# Side-chain replacements in an antibody Fv designed against chicken ribonuclease CL2

Target, ribonuclease CL2 from Gallus gallus: ETRYEKFLRQHVDHPRTLGLMGHRYCAVMLARRQVTAPGRPCKPSNTFVHAPAEDLVATCTRPADATGFHSTSTPMDITACRLRGGDTRPPCNYRARQLHHHVRVSCLDGLPVHLAGTHAS

Starting Fv: VH: QVQLVQSGAEVKKPGASVKVSCKAFGYTFTSYYIHWVRQAPGQGLEWVGWILPGNGATNYAQKFQGRVTMTRDTSISTAYMELSRLRSDDTAVYYCARRRRGLLAFAIWGQGTMVTVSS VL: DIQMTQSPSSVSASVGDRVTIACRASESIGSDLNWYQQRPGKAPQLLIYAASRLESGVPSRFSGSGSGTDFTLTINSLQPEDFATYYCQQSYDTPRTFGGGTKLEIK

Folding the sequences together gives this model.
């Protein structure tokens, strides 16, 4: 798996997977995408972006900010999954938030390889 | 079809500069990084740096910092690499290359430009 | 910088032979490893990306394997056109770095 493929696996769900509501979306998708592998500590957070991967790729040709990250020019629908409480032991319990945010990424030679965060428009 | 076509061979004296061009065809020039890679005779491949033509941003290998300048002219879809204060060990074939969609491997290469530095 | 070490530096082989070339990264690069073929006087050509995936138009006698730090390129049933130099390259981090090359010669 390349860094770009890992980014896609962990962070891109487009079109948004249907039939999953709120916290169940996070529980199912983090397991389905193998973001929370069995026997490993739960990740504190993970964001799924509900936009074509091509729009995130295009962001890598925009100027980086002062910290070296690239932000999307328009906000995107996302699901922000955050671990409830401080317990990183499985089973992993997440709170889900549906947001419409700009997405910040790190890029390697024009491909996104890390989701650095999101911010409101 | 996507293609990179480079300028012709150059012979230079030590201390001079050389500027190699790489003309892009068949794609949106401003959307893909152009990488430069060199190869001395009988030797391996060495990454020199990249330019993003859309905004002119560059990144140079430390070895070339201060001697290499990468530029572009978006009106003719052409990237340039200039190497100054040439030495005999700069004798090499210089390639431009770019990735294809969806991967970082260099799927597209120019034909190479031989630069010979001799007294 | 991530150093890439190839072995052997050269191989003598006959048409029809099976050849294996090794590439080692100085730190884990996952599957961000590419293989190039370079025929004399020609630009490198991409053979394999993501450690194991064949570029379009590459014959199935070429295969790649490995992840992390240790990678191999295998050529099954060597053909006359396969006598060339082979380079691995990591695309995990900047700067891009290449192995020293393996020259495949006719025995």
């Amino acid at each position: 798996e390349t860094r770009y493929e890992k980014f896609l696996r962990q962070h891109v769900d487009h079109p948004r997977t249907l039939g999953l509501m709120g916290h169940r979306y996070c529980a199912v998708m983090l397991a389905r995408r193998q973001v929370t592998a069995p026997g490993r500590p739960c990740k504190p957070s993970n964001t799924f972006v509900h936009a074509p991967a091509e729009d995130l790729v295009a962001t890598c040709t925009r100027p980086a900010d002062a910290t070296g990250f690239h932000s999307t020019s328009t906000p995107m629908d996302i699901t922000a999954c955050r671990l409830r409480g401080g317990d990183t032991r499985p089973p992993c319990n997440y709170r889900a938030r549906q947001l419409h945010h700009h997405v910040r990424v790190s890029c390697l030679d024009g491909l996104p390889v890390h989701l650095a965060g999101t911010h409101a428009s | 079809q996507v293609q990179l076509v480079q300028s012709g061979a150059e012979v230079k004296k030590p201390g001079a500069s050389v500027k190699v061009s790489c003309k892009a065809f068949g794609y949106t020039f401003t959307s893909y990084y152009i990488h430069w890679v060199r190869q001395a005779p009988g030797q391996g491949l060495e990454w020199v740096g990249w330019i993003l033509p859309g905004n002119g941003a560059t990144n140079y290998a430390q070895k070339f910092q201060g001697r290499v300048t990468m530029t572009r002219d978006t009106s003719i879809s052409t990237a340039y690499m200039e190497l100054s204060r040439l030495r005999s060990d700069d004798t090499a074939v210089y390639y431009c290359a770019r990735r294809r969609r969806g991967l970082l491997a260099f799927a597209i290469w120019g034909q190479g430009t031989m630069v010979t530095v001799s007294s | 910088d991530i150093q890439m070490t190839q072995s052997p530096s050269s191989v003598s082989a006959s048409v029809g032979d099976r050849v294996t070339i090794a590439c080692r990264a100085s730190e884990s690069i996952g599957s961000d490893l590419n293989w190039y073929q370079q025929r004399p006087g020609k630009a490198p050509q991409l053979l394999i990306y993501a450690a194991s995936r064949l570029e379009s138009g590459v014959p199935s006698r070429f295969s790649g394997s490995g992840s992390g730090t240790d990678f191999t390129l295998t050529i099954n049933s060597l053909q006359p056109e396969d006598f060339a130099t082979y380079y691995c390259q990591q695309s995990y981090d900047t700067p891009r770095t290449f192995g020293g090359g393996t020259k495949l010669e006719i025995k």

The site comprises the target's N-terminal residues E1 to E5, a helix and loop spanning E54 to P63, and a strand and loop segment from L108 to L111. In the starting model, heavy Y33, H35, W50, R99 and L104 surround target D109, which forms a salt bridge with light R96. Light S31, D32, R53 and Y92 meet the target's N-terminus, while heavy R101 pairs with target E54 and heavy L52 rests on target T61.

Antibody residues are labelled heavy or light and numbered sequentially along each chain. All structures and effects are computed, and none is measured by experiment. Each variant is built on and compared with the reference, the best design up to that point.

## 1. Light D32E

Light D32E is a predicted regression from the reference, here the starting Fv. Like aspartate, glutamate at this CDR-L1 position contacts target T2 and hydrogen-bonds to the backbone of target R3. It adds a salt bridge to R3, which also gains a hydrogen bond from the light S91 backbone.

However, packing is lost between heavy R101 and target E54, and between light S31 and target E1. The longer side chain may make its new pairing at the expense of the wider fit. Light D32 is retained.

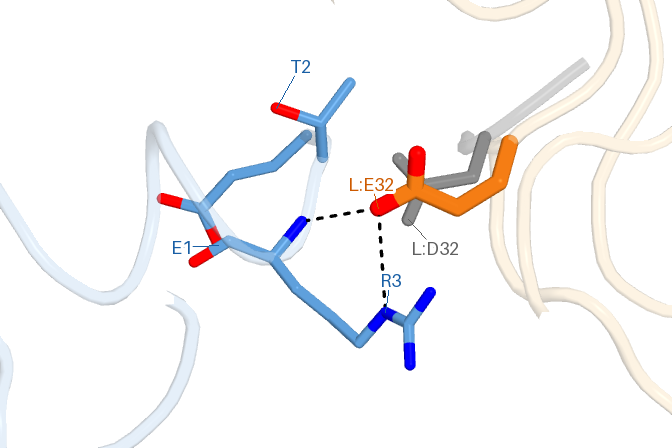
Light D32E beside target E1, T2 and R3, with the old side chain in gray, the new one in orange and target residues in blue. Each close-up shows one of several predicted models, with close polar atoms joined by dashes; the text counts only contacts that most of the models share.

## 2. Heavy H35Y, heavy R99Y and light T94V

Heavy H35Y and R99Y with light T94V seem to hurt modelled binding severely. In the reference, heavy H35 lies against target D109, heavy R99 hydrogen-bonds to the backbone of target D109 and G110, and light T94 grazes target L108 and D109.

The variant cannot be placed reliably on the target, so its contacts are unknown. The tyrosines may crowd the space around target D109, but no single replacement can be blamed. None is kept.

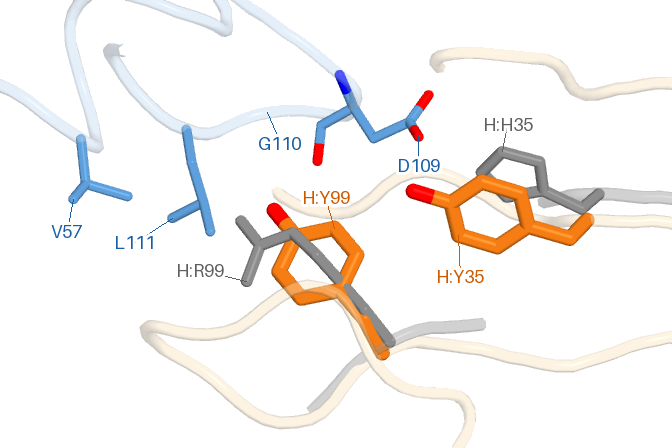
Heavy R99Y and H35Y, with target V57, D109, G110 and L111.

## 3. Light D32S

With light D32S, predicted binding moves sharply downward. The aspartate contacts target T2 and the R3 backbone, whereas the serine variant yields no dependable model of the complex. Serine is shorter and uncharged, and the longer glutamate also fares worse, so both the charge and the reach of aspartate probably matter. The reference stands.

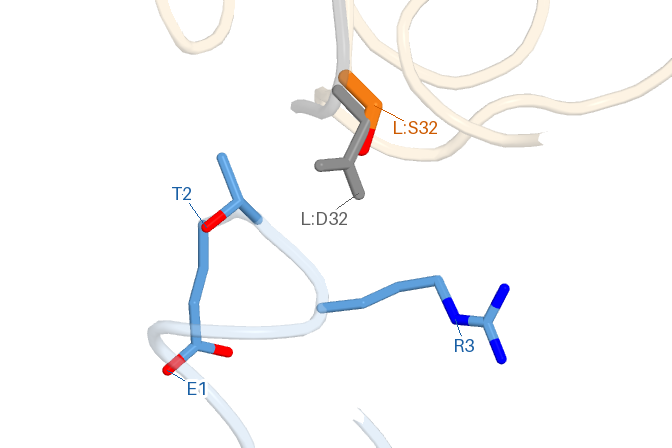
Light D32S, with target E1, T2 and R3.

## 4. Heavy N55K, R99I and L104G

In the heavy N55K, R99I and L104G variant, predicted recognition is far poorer than in the reference. Heavy N55 only skims target T61 and P63, but both CDR-H3 residues engage the segment around target D109. Isoleucine cannot supply arginine's side-chain hydrogen bonds, and glycine removes the leucine that covers target L108, D109 and L111. These losses are plausible causes, although the new complex is too uncertain to inspect. The set is discarded.

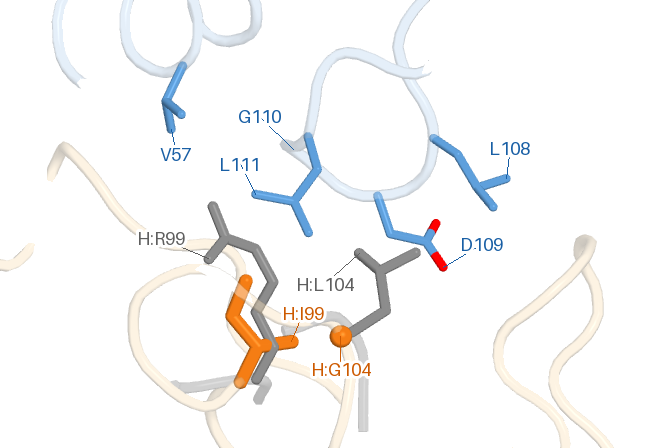
Heavy R99I and L104G, with target V57 and L108 to L111.

## 5. Light D32A, D93F and T94W

Light D32A, D93F and T94W give a large computed regression, with no trustworthy binding geometry. Alanine removes the carboxylate that holds the target R3 backbone, and bulky rings replace CDR-L3 residues that previously made only slight contact. Given the serine result, losing light D32 could be enough to explain the drop, so the effect of the rings remains open. The starting Fv is still the reference.

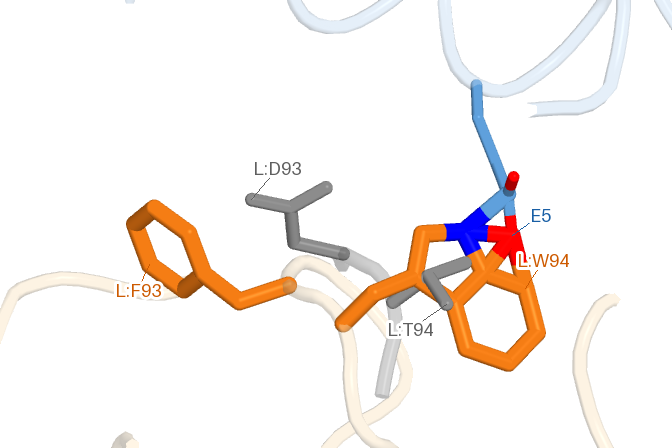
Light T94W and D93F, with the old binder laid onto the new pose and target E5 drawn.

## 6. Light T94L

Light T94L appears to help predicted binding. Threonine at this CDR-L3 position scarcely reaches target L108 and D109, whereas leucine settles against L108. A longer, nonpolar side chain suits a leucine partner, and the added hydrophobic contact is the likely source of the gain. This variant becomes the reference.

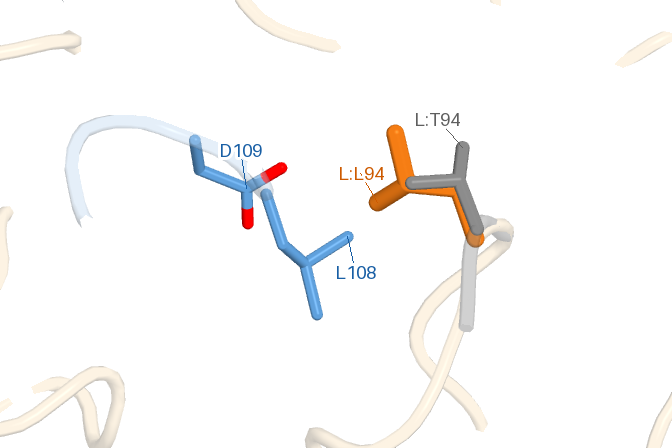
Light T94L, with target L108 and D109.

## 7. Heavy N55S, heavy L103F and light D93E

For heavy N55S and L103F with light D93E, the direction of computed binding is upward. Heavy L103 in CDR-H3 only brushes target L111, while phenylalanine lies against target T2 and E5. Heavy S55 makes no consistent contact, light E93 stays as marginal as the aspartate, and heavy R99 loses its hydrogen bond to the target G110 backbone.

The broad ring meeting the target's N-terminus is the most visible gain, though its contribution is not isolated. All three replacements are carried forward.

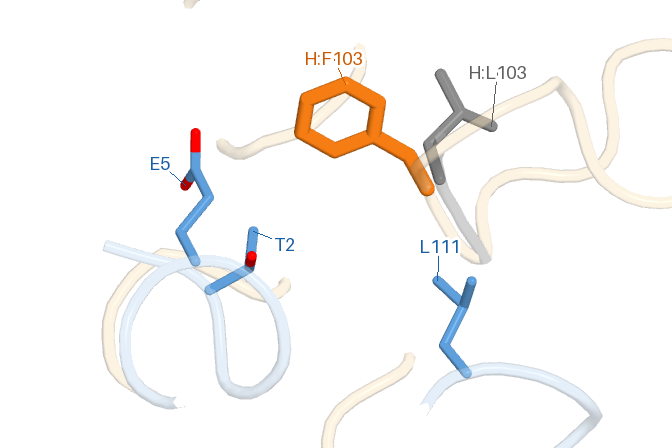
Heavy L103F, with target T2, E5 and L111.

## 8. Heavy S31T and light E55Q

In the variant with heavy S31T and light E55Q, expected recognition is about equal to that of the reference. Heavy position 31 grazes target T61 with either side chain, and light position 55 has no lasting contact before or after. Heavy S55 gains contact with target P63, without evident benefit. Conservative changes at the rim seem to matter little, and neither is kept.

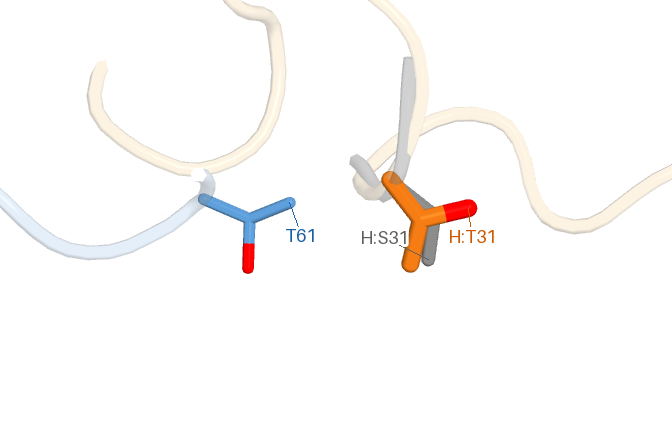
Heavy S31T, with target T61.

## 9. Heavy Y33N and W50R

Heavy Y33N with W50R is a large predicted regression. In the reference, heavy Y33 covers target D109 and G110 and hydrogen-bonds to the target C60 backbone, while heavy W50 hydrogen-bonds to D109. The new residues both concentrate on target D109, asparagine through a hydrogen bond and arginine through a salt bridge.

The tyrosine's contacts with target C60 and G110 disappear, as does that of heavy L52 with target T61. Extra polar partners for the carboxylate apparently cannot replace the shape and reach of the aromatic pair. The reference is unchanged.

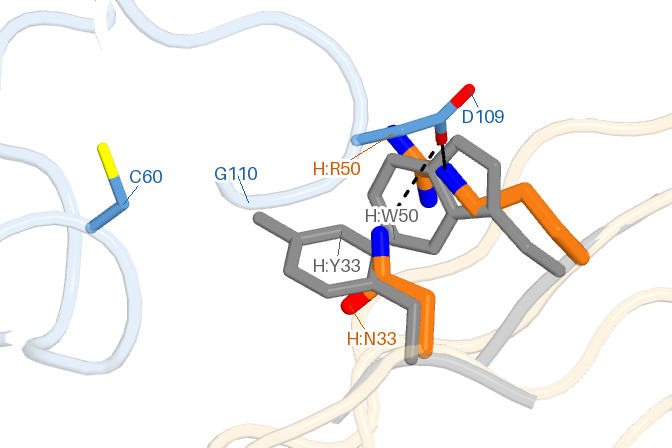
Heavy Y33N and W50R, with target C60, D109 and G110.

## 10. Heavy F103E, heavy L104R and light E93D

Heavy F103E and L104R with light E93D seem to weaken modelled binding. Heavy E103 keeps contact with target T2 and adds a hydrogen bond, but it brings a negative charge close to target E5, where the ring used to rest. Heavy R104 contacts target L108 and L111 but loses leucine's packing against D109, and forms no salt bridge with it. Light position 93 remains peripheral. Charge repulsion is one plausible contributor, and the set is dropped.

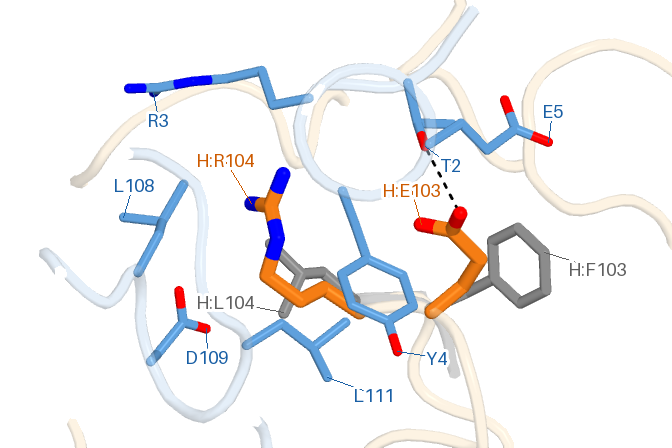
Heavy F103E and L104R, with target T2 to E5, L108, D109 and L111.

## 11. Heavy L52N and L104N

Heavy L52N with L104N moves predicted binding upward. In CDR-H2, heavy N52 preserves leucine's contact with target T61 and adds hydrogen bonds to the backbone of target C60 and T61. Heavy N104 stays against target L111, exchanging packing on target L108 and D109 for a hydrogen bond to the L108 backbone. Heavy S55 also comes to rest on target P63.

Asparagine resembles leucine in length, and its amide probably satisfies backbone groups that a hydrocarbon can only cover. The credit belongs to the pair, and both enter the reference.

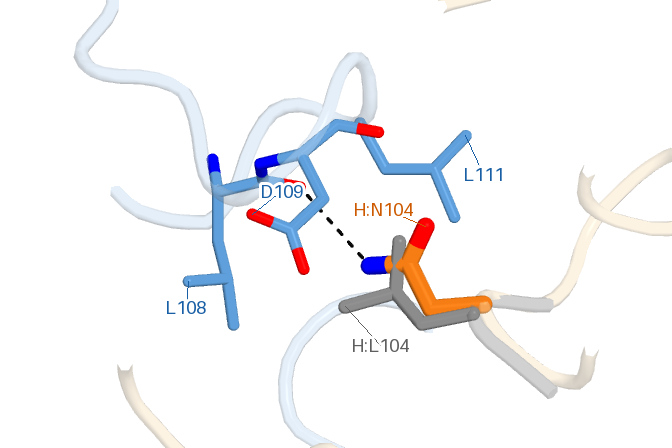
Heavy L104N, with target L108, D109 and L111.

## 12. Heavy S55N and F103S

In the heavy S55N and F103S variant, computed recognition is poorer than in the reference. Heavy N55 keeps the contact with target P63 and hydrogen-bonds to the target R62 backbone, but nearby heavy N52 loses its hold on target T61. Heavy S103 gives up the ring's contacts with target T2 and E5 and only skims target L111. Either loss could account for the decline, and neither replacement is adopted.

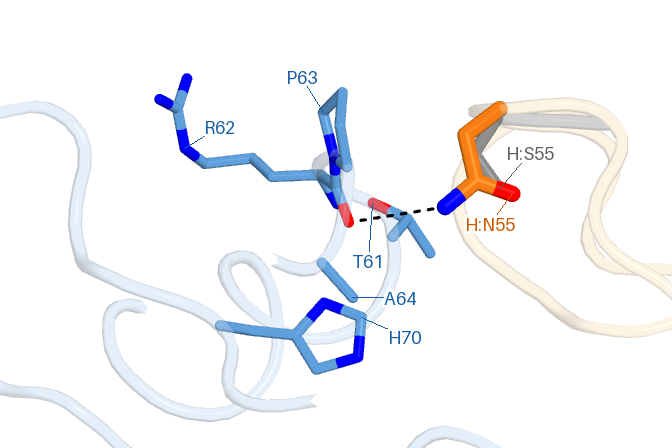
Heavy S55N, with target T61, R62, P63, A64 and H70.

## 13. Heavy S55N and N104I

Heavy S55N with N104I is a marked regression in predicted binding. Heavy N55 trades contact with target P63 for a hydrogen bond to the target R62 backbone. Heavy I104 covers target L108, D109 and L111 much as leucine did, but lacks asparagine's bond to the L108 backbone.

Hydrogen bonding to target D109 shifts from heavy W50 to heavy H35 and R99, and heavy Y33 and N52 both lose their bonds to target C60. The cost may therefore reflect a disturbance across the site. The reference is retained.

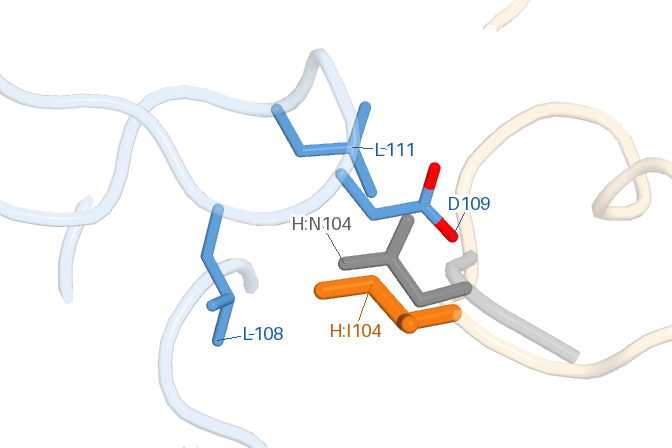
Heavy N104I, with target L108, D109 and L111.

## 14. Light S31T

Light S31T seems roughly neutral for modelled binding. Threonine in CDR-L1 preserves serine's hydrogen bonds to the target E1 backbone and adds one to the target T2 backbone, but no longer packs against E1. Heavy N52 also loses its hydrogen bond to target T61. The changes may be minor or may cancel, and light S31 stays.

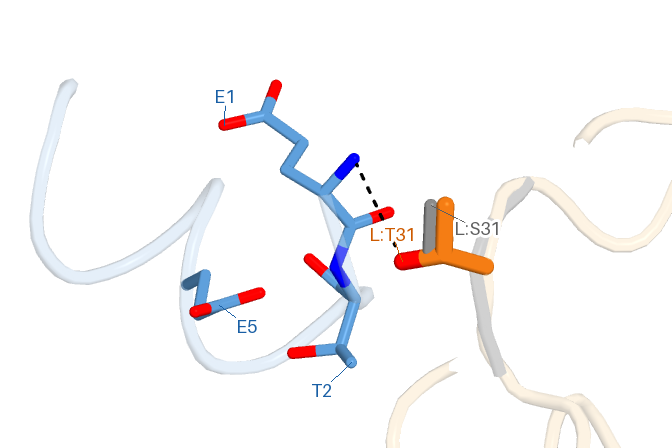
Light S31T, with target E1, T2 and E5.

## 15. Heavy T30K

Heavy T30K shifts predicted binding in no clear direction. Both side chains at this CDR-H1 position make only glancing contact with target T61, and the added charge finds no partner on the target. The hydrogen bond from heavy N52 to target T61 is again lost at little cost, suggesting that it is dispensable. The replacement is not carried forward.

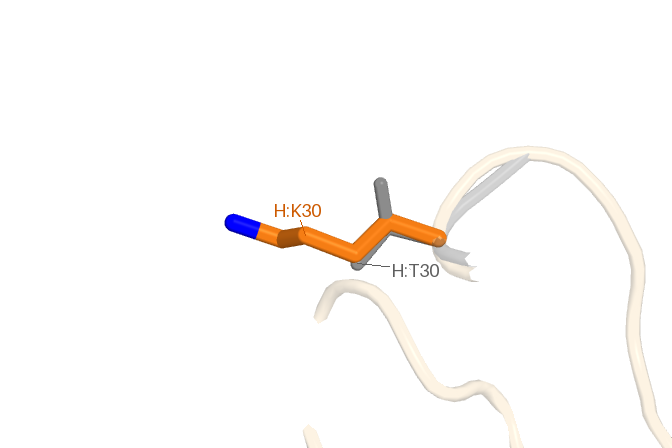
Heavy T30K, with no target residue close enough to be drawn.

## 16. Heavy S55V, light S91M and light Y92W

With heavy S55V and light S91M and Y92W, expected recognition is far poorer than in the reference. Heavy V55 contacts target R62 as well as P63, light M91 remains marginal near target L108, and light W92 reproduces tyrosine's contacts with target R3. These local changes do not explain the size of the drop.

Heavy N52, however, loses its hydrogen bond to target C60 and its packing against target T61, perhaps because the branched valine displaces the loop. None of the three is kept.

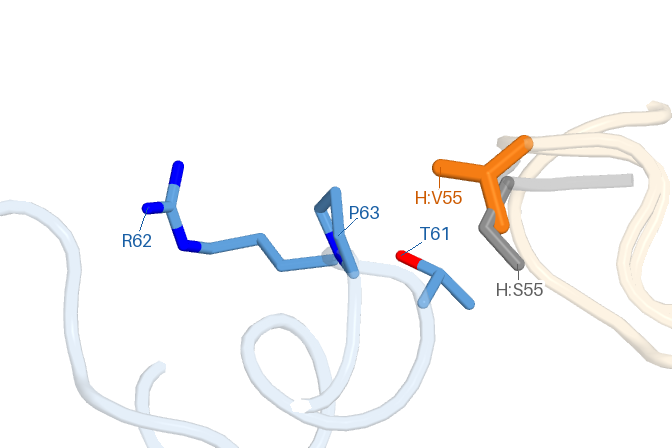
Heavy S55V, with target T61, R62 and P63.

## The resulting design and what the target favors

The best design is variant 11, which carries heavy L52N, N55S, L103F and L104N with light D93E and T94L. Its predicted binding is far better than that of the starting Fv, and its interface is modelled with confidence.

Final Fv: VH: QVQLVQSGAEVKKPGASVKVSCKAFGYTFTSYYIHWVRQAPGQGLEWVGWINPGSGATNYAQKFQGRVTMTRDTSISTAYMELSRLRSDDTAVYYCARRRRGFNAFAIWGQGTMVTVSS VL: DIQMTQSPSSVSASVGDRVTIACRASESIGSDLNWYQQRPGKAPQLLIYAASRLESGVPSRFSGSGSGTDFTLTINSLQPEDFATYYCQQSYELPRTFGGGTKLEIK

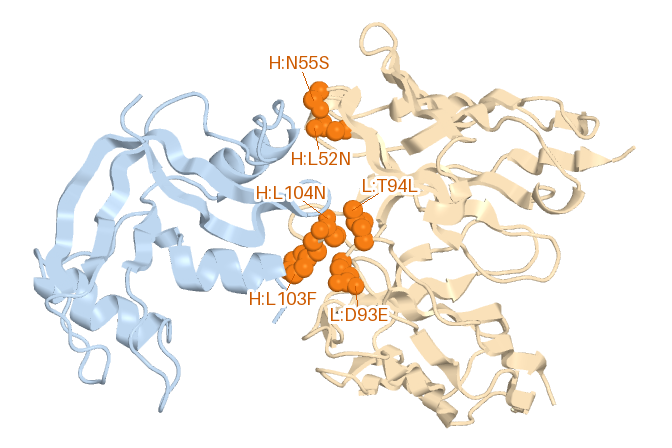
The whole final complex, with the target in pale blue, the binder in pale orange and the side chains that differ from the start as orange spheres.

Around target D109, the predictions favor keeping the rings of heavy Y33, H35 and W50, the salt bridge from light R96, and heavy R99 against target L111. At the target's N-terminus, they favor aspartate at light 32 and, on evidence from combined replacements, phenylalanine at heavy 103. Light S31 and Y92 supply backbone hydrogen bonds there, while light R53 and heavy R101 pair with target E5 and E54, respectively.

Where the target offers backbone, at C60 and L108, the models prefer asparagines at heavy 52 and 104, accompanied by a small serine at heavy 55. Leucine at light 94 is the only gain shown by a single replacement, although its contact with target L108 is not prominent in the final model.

The predictions argue against lengthening or shortening light D32. Less directly, they disfavor replacing heavy R99, exchanging heavy Y33 and W50 for nonaromatic polar residues, placing an acid beside target E5, and disturbing the hydrogen bonds to target C60. A new salt bridge or hydrogen bond is not enough to improve predicted binding when the surrounding fit suffers.